A phenylalanine at the end of a target helix stood out in this site, surrounded by side chains from the first two helices of an 82-residue minibinder. The target was a phosphoribulokinase/uridine kinase domain-containing protein from Apocrita, possibly a single domain of it. All structures and binding outcomes here were predicted, not measured.

Target sequence: MARWLIVGIGGATCSGKTTLSKKLHEFFKNSRLINQDSYFLSEDDPRHVHIPELNHHNWDILTSLDTSRMYADVLKILSGSNRSSSGANINSLNINKKIEETRVLILDGFLIFNDKPIAELCNLKYFLTLTKQQCWERRQQRVYDPPDVPGYFDKVIWPEYEKHLEEIKREDKINFIDGTMKQEEIFQRVLADISKAM

Starting binder: SKVREEALLMMMKSGPEEVAIMSRLMIMQARSLDEAKEMQRELLDRLRAKGKITDKQYDKLWEMFLEEVEKARKKLEAEASQ

Co-folded model of the target and the binder:
């Protein structure tokens, strides 16, 4: 049975959190990656909080996400019911030198640490920050589905981000990182931390 | 993988402690010390074949990796004697 090290990666929209998560997933053999963005409710789901002034759903709150399904999927991985992609032929190895394999589970999401059950599972926690201006500039370069309506960033995205950041700010185990730092430096820092957690 | 290759090359430029970190991360992912050696050998072989490291660099990186393997072996032996 493998030991799981759970790494939570949060951050502002467009902070580079998903790029970091994908690099970690590629680096670690037999790792798993779960992205919170995969759990958004469908657009026609009646659980959405609609914003009449914008004629747009609030996609930036936990109730826009199927958090119960995400938690169940995480527990399924931790129970060992899923097999990692095959990549090693362990039958060719000398069994007298066995060691306990550590696998990395990467949980990626902008609200990952606001989802309390998920946050409590994480062994290492990183949150990539941006200023409002930095976040706005980067978001203008991306395509979203559904697309942002006029005023959505200023009236929803940023205020919700500030609220969610304030909720998690006092958690003493979250490593807040400037999202404009070079991605290679962030990656090396996280790798060094993982090596120490062993 | 290409990310592991890039990570090792970057850690080589950073210094010997960072190379040791890479070695420990390779060992961490293995089910045995023999598997860790196979994984590391494959990584170094690929880098040399691509011209990214010289034969001299290959030998030095392998020596540094074996130092971390020996530390891991001694830790396993100490745990087994308890």
């Amino acid at each position: 049975m493998a030991r799981w090290l759970i790494v939570g990666i949060g951050g502002a929209t467009c902070s580079g959190k998903t790029t970091l998560s994908k690099k970690l997933h590629e680096f670690f053999k037999n790792s798993r990656l779960i992205n919170q963005d995969s759990y958004f409710l469908s657009e026609d789901d009646p659980r959405h909080v609609h914003i009449p002034e914008l004629n747009h759903h609030n996609w930036d709150i936990l109730t826009s996400l199927d958090t119960s399904r995400m938690y169940a999927d995480v527990l399924k991985i931790l129970s060992g019911s899923n097999r990692s992609s095959s990549g090693a032929n362990i039958n060719s190895l000398n069994i007298n030198k066995k060691i306990e394999e550590t696998r990395v589970l990467i949980l990626d999401g902008f609200l990952i640490f606001n989802d309390k059950p998920i946050a409590e599972l994480c062994n290492l926690k990183y949150f990539l920050t941006l200023t409002k201006q930095q976040c706005w500039e980067r978001r203008q370069q991306r395509v979203y589905d559904p697309p942002d309506v006029p005023g959505y960033f200023d009236k929803v995205i940023w205020p919700e981000y500030e609220k969610h950041l304030e909720e998690i700010k006092r958690e003493d185990k979250i490593n807040f990182i400037d999202g404009t730092m070079k991605q290679e430096e962030i990656f090396q820092r996280v790798l060094a931390d993982i090596s120490k957690a062993m | 993988s290409k990310v592991r290759e890039e990570a090792l090359l970057m850690m080589m430029k950073s210094g010997p402690e960072e190379v040791a970190i890479m070695s420990r991360l390779m060992i961490m992912q293995a089910r045995s010390l023999d598997e860790a050696k196979e994984m590391q050998r494959e990584l170094l072989d690929r880098l040399r074949a691509k011209g990214k490291i010289t034969d001299k660099q290959y030998d030095k990186l392998w020596e540094m990796f074996l130092e971390e393997v020996e530390k891991a072996r001694k830790k396993l032996e100490a745990e087994a004697s308890q």

That phenylalanine, F27, formed a hydrophobic patch with the target's F28, L191 and I194. Target residues E184, E185 and Q188 made a polar edge, while the loop from K97 to T102 paired with the binder's backbone. Every edit below was made in the binder.

The first step, M10S, produced tighter predicted binding than the start. In helix 1, methionine had rested against the target's E184 and Q188, whereas serine hydrogen-bonded to Q188. A polar side chain probably suited this edge better than a greasy one. The variant became the working design.

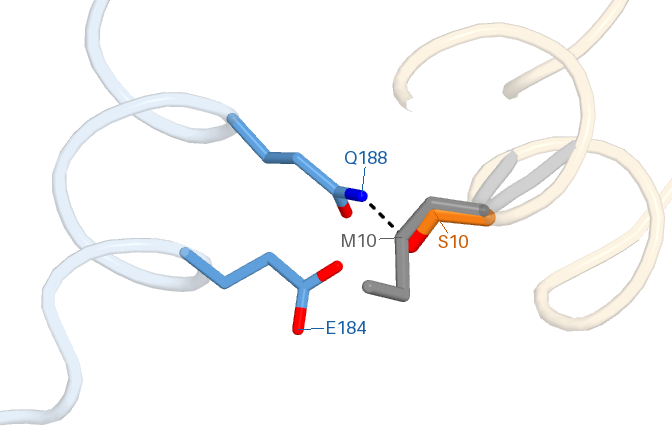
M10S beside target E184 and Q188, with the old side chain gray, the new one orange and target residues blue. Each close-up shows one of several predicted models, with close polar atoms joined by dashes; only those that persist from model to model count as bonds in the text.

S14K was modeled next and appeared to enhance binding. This helix 1 serine had only grazed the target's Q188. Lysine hydrogen-bonded to it and formed a salt bridge with target E185, so its reach and positive charge likely helped. The edit was kept.

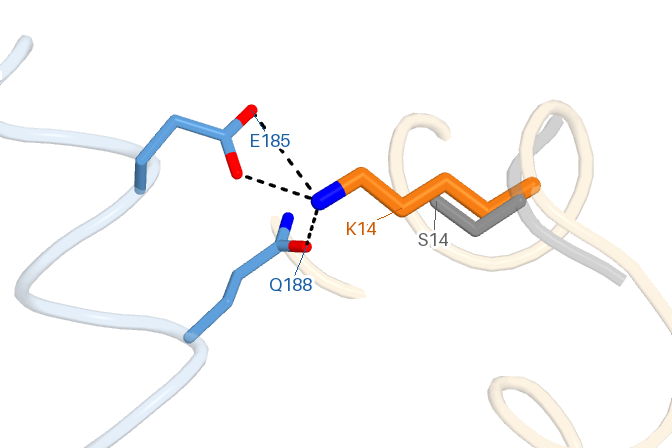
S14K with target E185 and Q188.

Predicted binding strength for D34F seemed lower than for the working design. The helix 3 aspartate had no stable partner in that design's model, though it had paired with target K97 at the start. Phenylalanine leaned on target N96, perhaps a poor return for giving up a charge near a polar loop. D34 stayed.

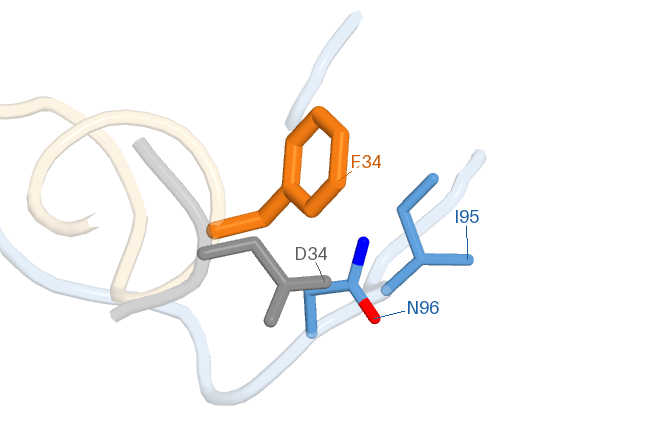
D34F near target I95 and N96.

Under M22L, computed binding was worse. Both side chains lay against the target's F27 from helix 2, so the contacts did not explain the loss, although branched leucine may have fitted the ring less well. The edit was dropped.

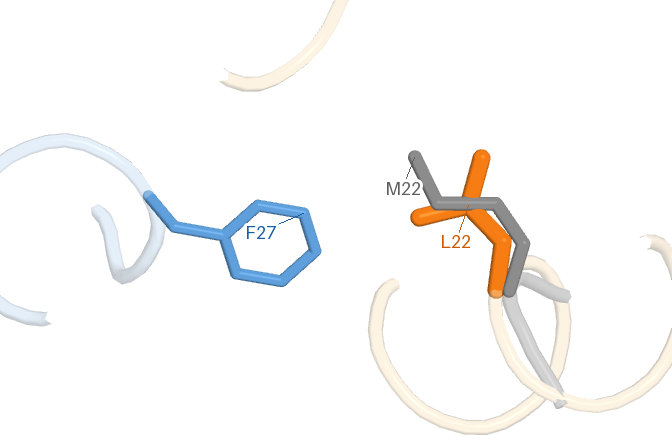
M22L next to target F27.

R24Y, compared with the working design, produced far looser predicted binding. The helix 2 arginine had made no lasting contact with the target, and the tyrosine variant could not be placed reliably. The cause therefore remained unclear, and R24 was retained.

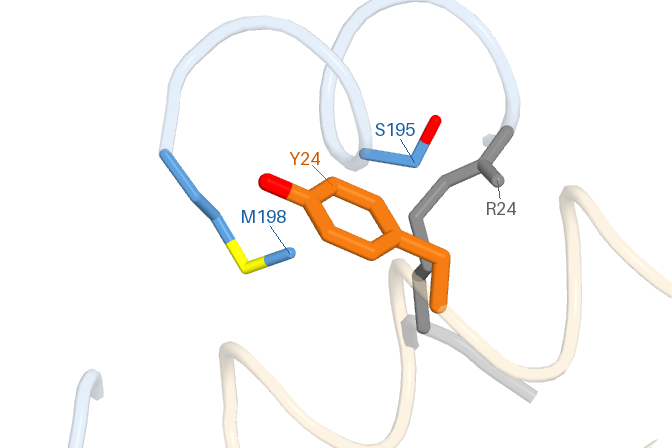
R24Y laid onto the earlier design's pose, near target S195 and M198.

When modeled, K14G appeared to impair binding. Glycine gave up both the salt bridge to target E185 and the hydrogen bond to Q188, and it may also have loosened helix 1. Like the earlier serine, it offered little reach toward those partners. Lysine remained.

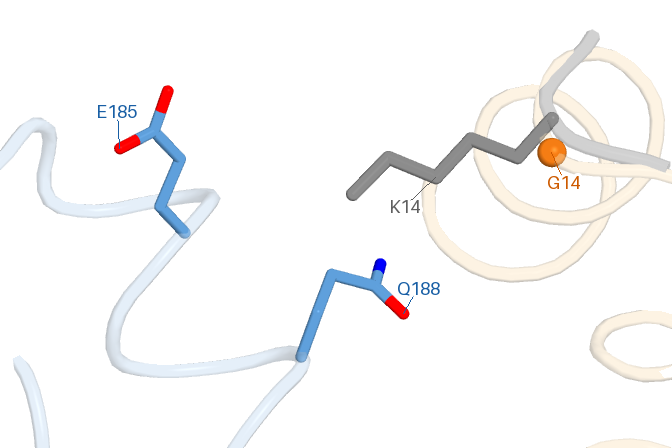
K14G with target E185 and Q188.

Computed binding strength for K14Q+L25Y seemed far lower than for the working design. L25, in helix 2, had nestled among the target's F27, F28, L191, I194 and S195. The variant adopted a different pose, with Y25 against target L75, L78 and L121, and Q14 against target S68 instead of E185 and Q188. Tyrosine may have been too bulky for the original pocket, but the step did not separate the edits. Neither was kept.

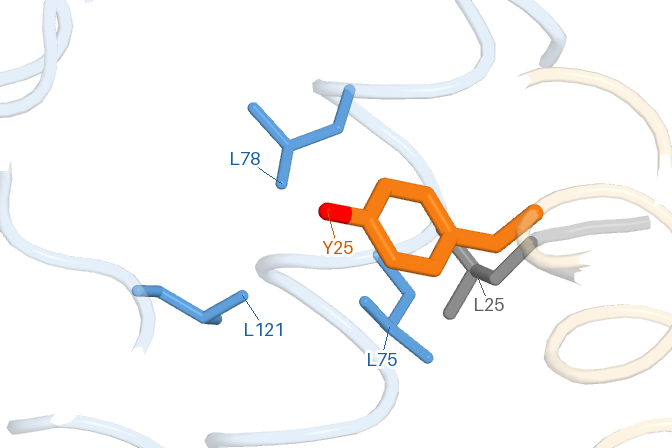
L25Y with target L75, L78 and L121, the old binder laid onto the new pose.

Under M22F+R31Q, predicted binding was better. F22 took over methionine's contact with target F27, setting one aromatic ring against another. In the loop after helix 2, Q31 preserved the backbone hydrogen bond with target I99 and the packing against E101, and added a hydrogen bond to E101. Either edit could have supplied the gain, and both entered the working design.

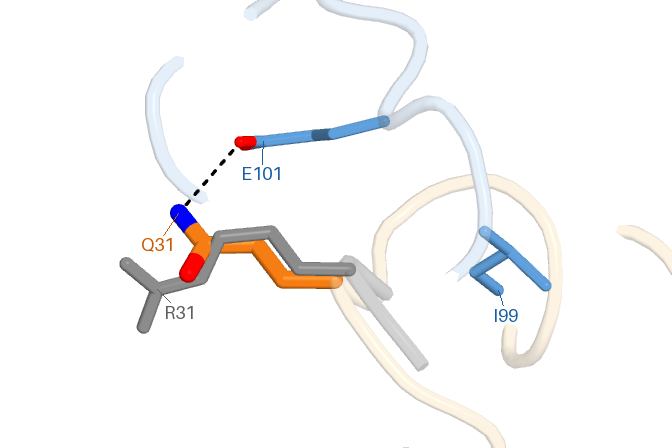
R31Q with target I99 and E101.

R4Y produced much looser predicted binding than the updated working design. Like arginine, this helix 1 tyrosine touched target F27 and hydrogen-bonded to its backbone. Elsewhere, however, binder A7 left F27, M28 lost its backbone bond with target T102, and Q31 lost its hydrogen bond to target E101. The ring may have shifted the binder in a way that new contacts from its S10, K14 and Q29 could not offset. R4 stayed.

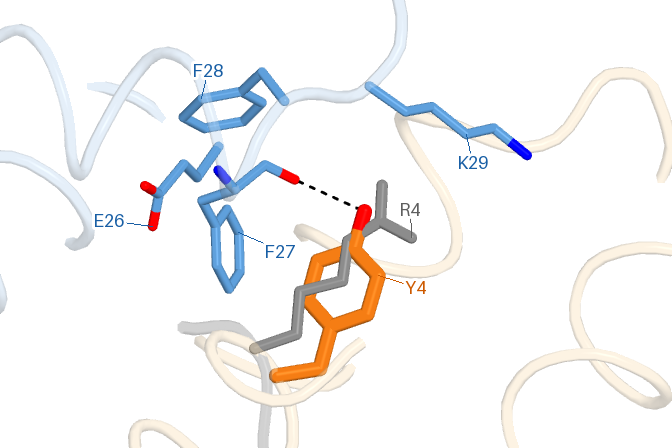
R4Y beside target E26, F27, F28 and K29.

The next step modeled E35I, which appeared to weaken binding. The helix 3 glutamate had formed a salt bridge with target K29, while isoleucine found no consistent partner. Binder M39 also came away from K29, and Q31 lost its hydrogen bond to target E101. The charge pair probably steadied this flank, and E35 was retained.

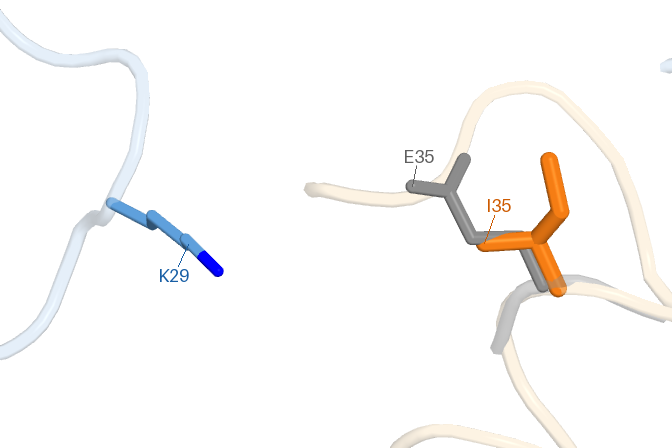
E35I near target K29.

Predicted binding strength for Q29K seemed far below that of the working design. At the end of helix 2, lysine still touched target F28 but lost glutamine's hydrogen bond to the backbone of the target's own K29. The same A7, M28 and Q31 contacts disappeared as under R4Y, despite new hydrogen bonds from binder S1 and R4 to target E26. The missing glutamine bond, and possibly repulsion between the lysines, could account for this. The edit was discarded.

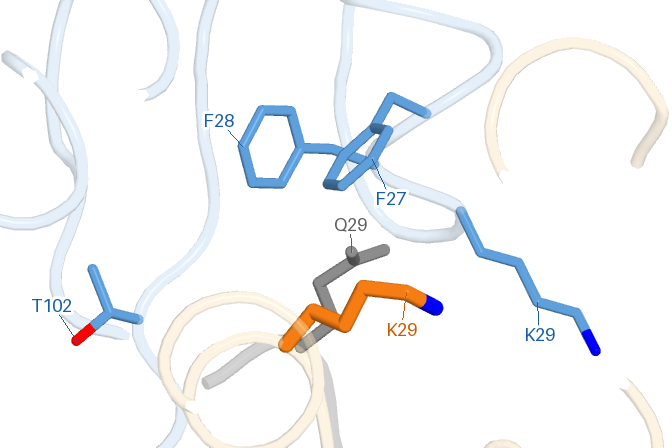
Q29K with target F27, F28, K29 and T102.

Under S10Q, computed binding was essentially unaffected. Glutamine traded the hydrogen bond to target Q188 for packing against E184, and binder M11 gained contact with target L191. Taken with M10S, this suggested that polarity mattered more here than that particular bond. The working design kept serine.

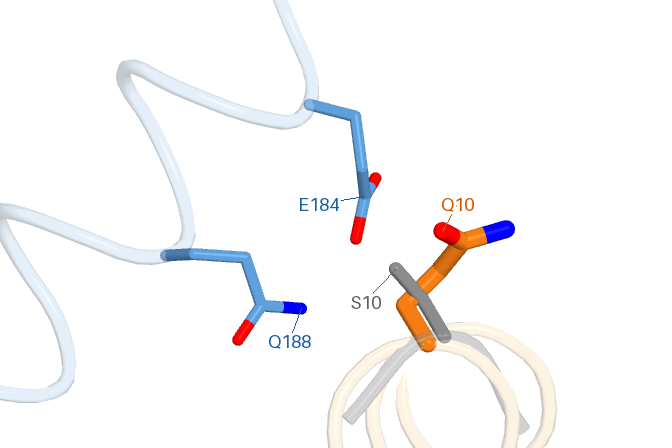
S10Q beside target E184 and Q188.

L25D produced far looser predicted binding than the working design. Leucine had filled the pocket lined by target F27, F28, L191 and I194, and the aspartate variant yielded no trustworthy pose. Burying a charge among those side chains would likely be costly. L25 remained.

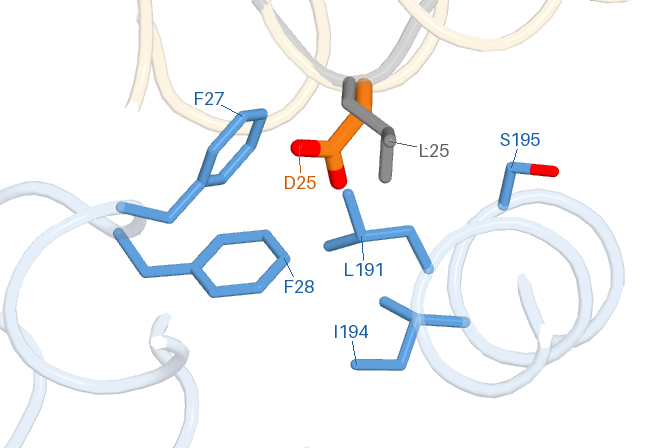
L25D laid onto the earlier design's pose, among target F27, F28, L191, I194 and S195.

In the model, Q29Y appeared to impair binding. Tyrosine kept contact with target F28, reached T102, V104 and I194, and hydrogen-bonded to the I194 backbone. Yet the bond to the target's K29 backbone vanished, as with lysine, and binder M28 moved off target F28 and T102 toward S195. The added packing apparently did not repay that disruption, so Q29 stayed.

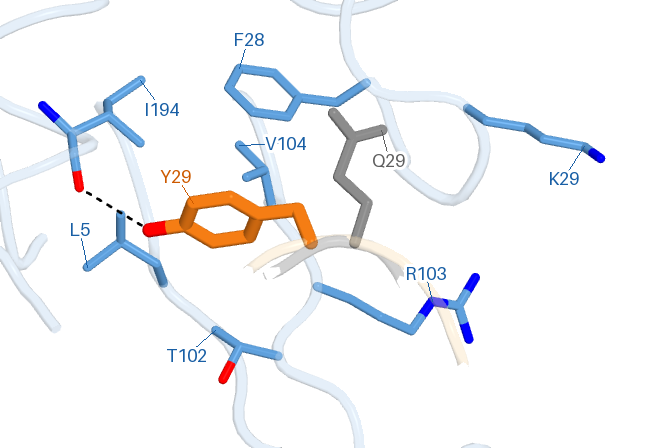
Q29Y among target F28, K29, T102, V104 and I194.

Predicted binding strength for M28L seemed about level with the working design. In helix 2, leucine held the backbone bond with target T102 and lay against T102 and M198, but no longer reached F28 or I194. Those side-chain contacts therefore looked dispensable. Methionine was carried forward.

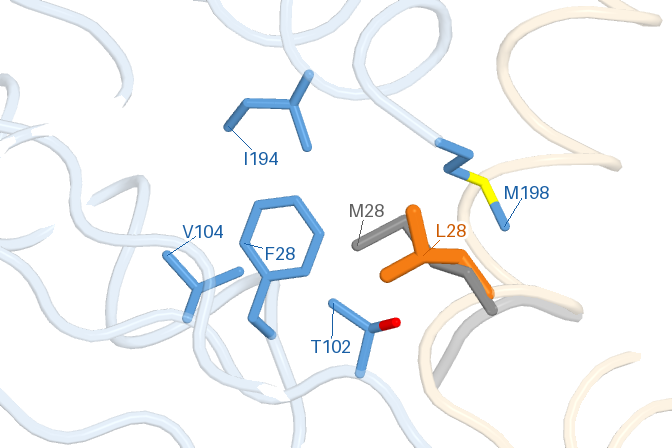
M28L with target F28, T102, V104, I194 and M198.

Under S1H+F22V, computed binding was much worse. The binder's N-terminal serine had touched target E26, and F22 had lain against target F27; neither replacement held a contact. Valine was plausibly too short to reach the ring, though its effect could not be separated from that of histidine. Both edits were dropped.

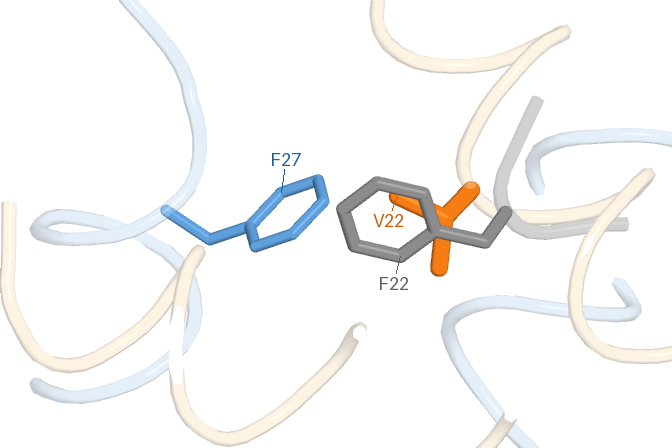
F22V next to target F27.

The best design overall carried M10S+S14K+M22F+R31Q. It was predicted to bind far better than the start, with a confidently modeled interface.

Final binder: SKVREEALLSMMKKGPEEVAIFSRLMIMQAQSLDEAKEMQRELLDRLRAKGKITDKQYDKLWEMFLEEVEKARKKLEAEASQ

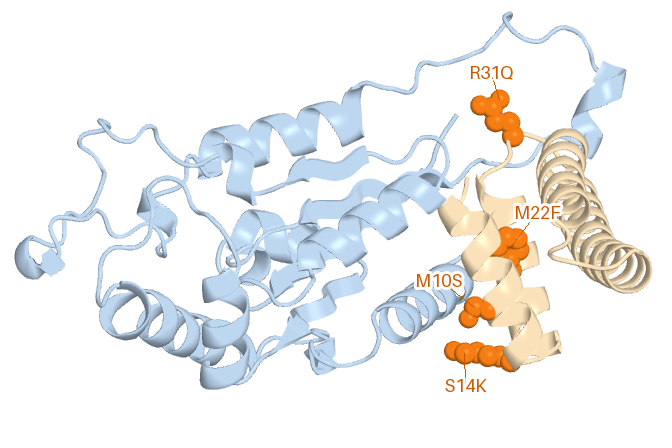
The final complex, with the target pale blue, the binder pale orange and side chains that differ from the start as orange spheres.

The predictions favored a hydrophobic center with polar flanks. At the center, binder L25 filled the pocket beside target F27 and F28, while R4 and F22 lay against F27. Binder position 28 accepted methionine or leucine, both preserving the backbone bond with target T102. On one flank, position 10 favored a polar residue and position 14 a lysine reaching target Q188, although its salt bridge to E185 was absent from the final model. On the other, binder Q29 and E35 held the backbone and charge of target K29, and Q31 engaged target I99 and E101. F22 and Q31 were supported as improvements only together.

In the binder, the models disfavored aspartate at 25, leucine at 22, glycine at 14, tyrosine at 4, 24 or 29, lysine at 29, and hydrophobic replacements for the acids at 34 and 35. Tyrosine at 25 and valine at 22 were suspect, but were tested only alongside other edits.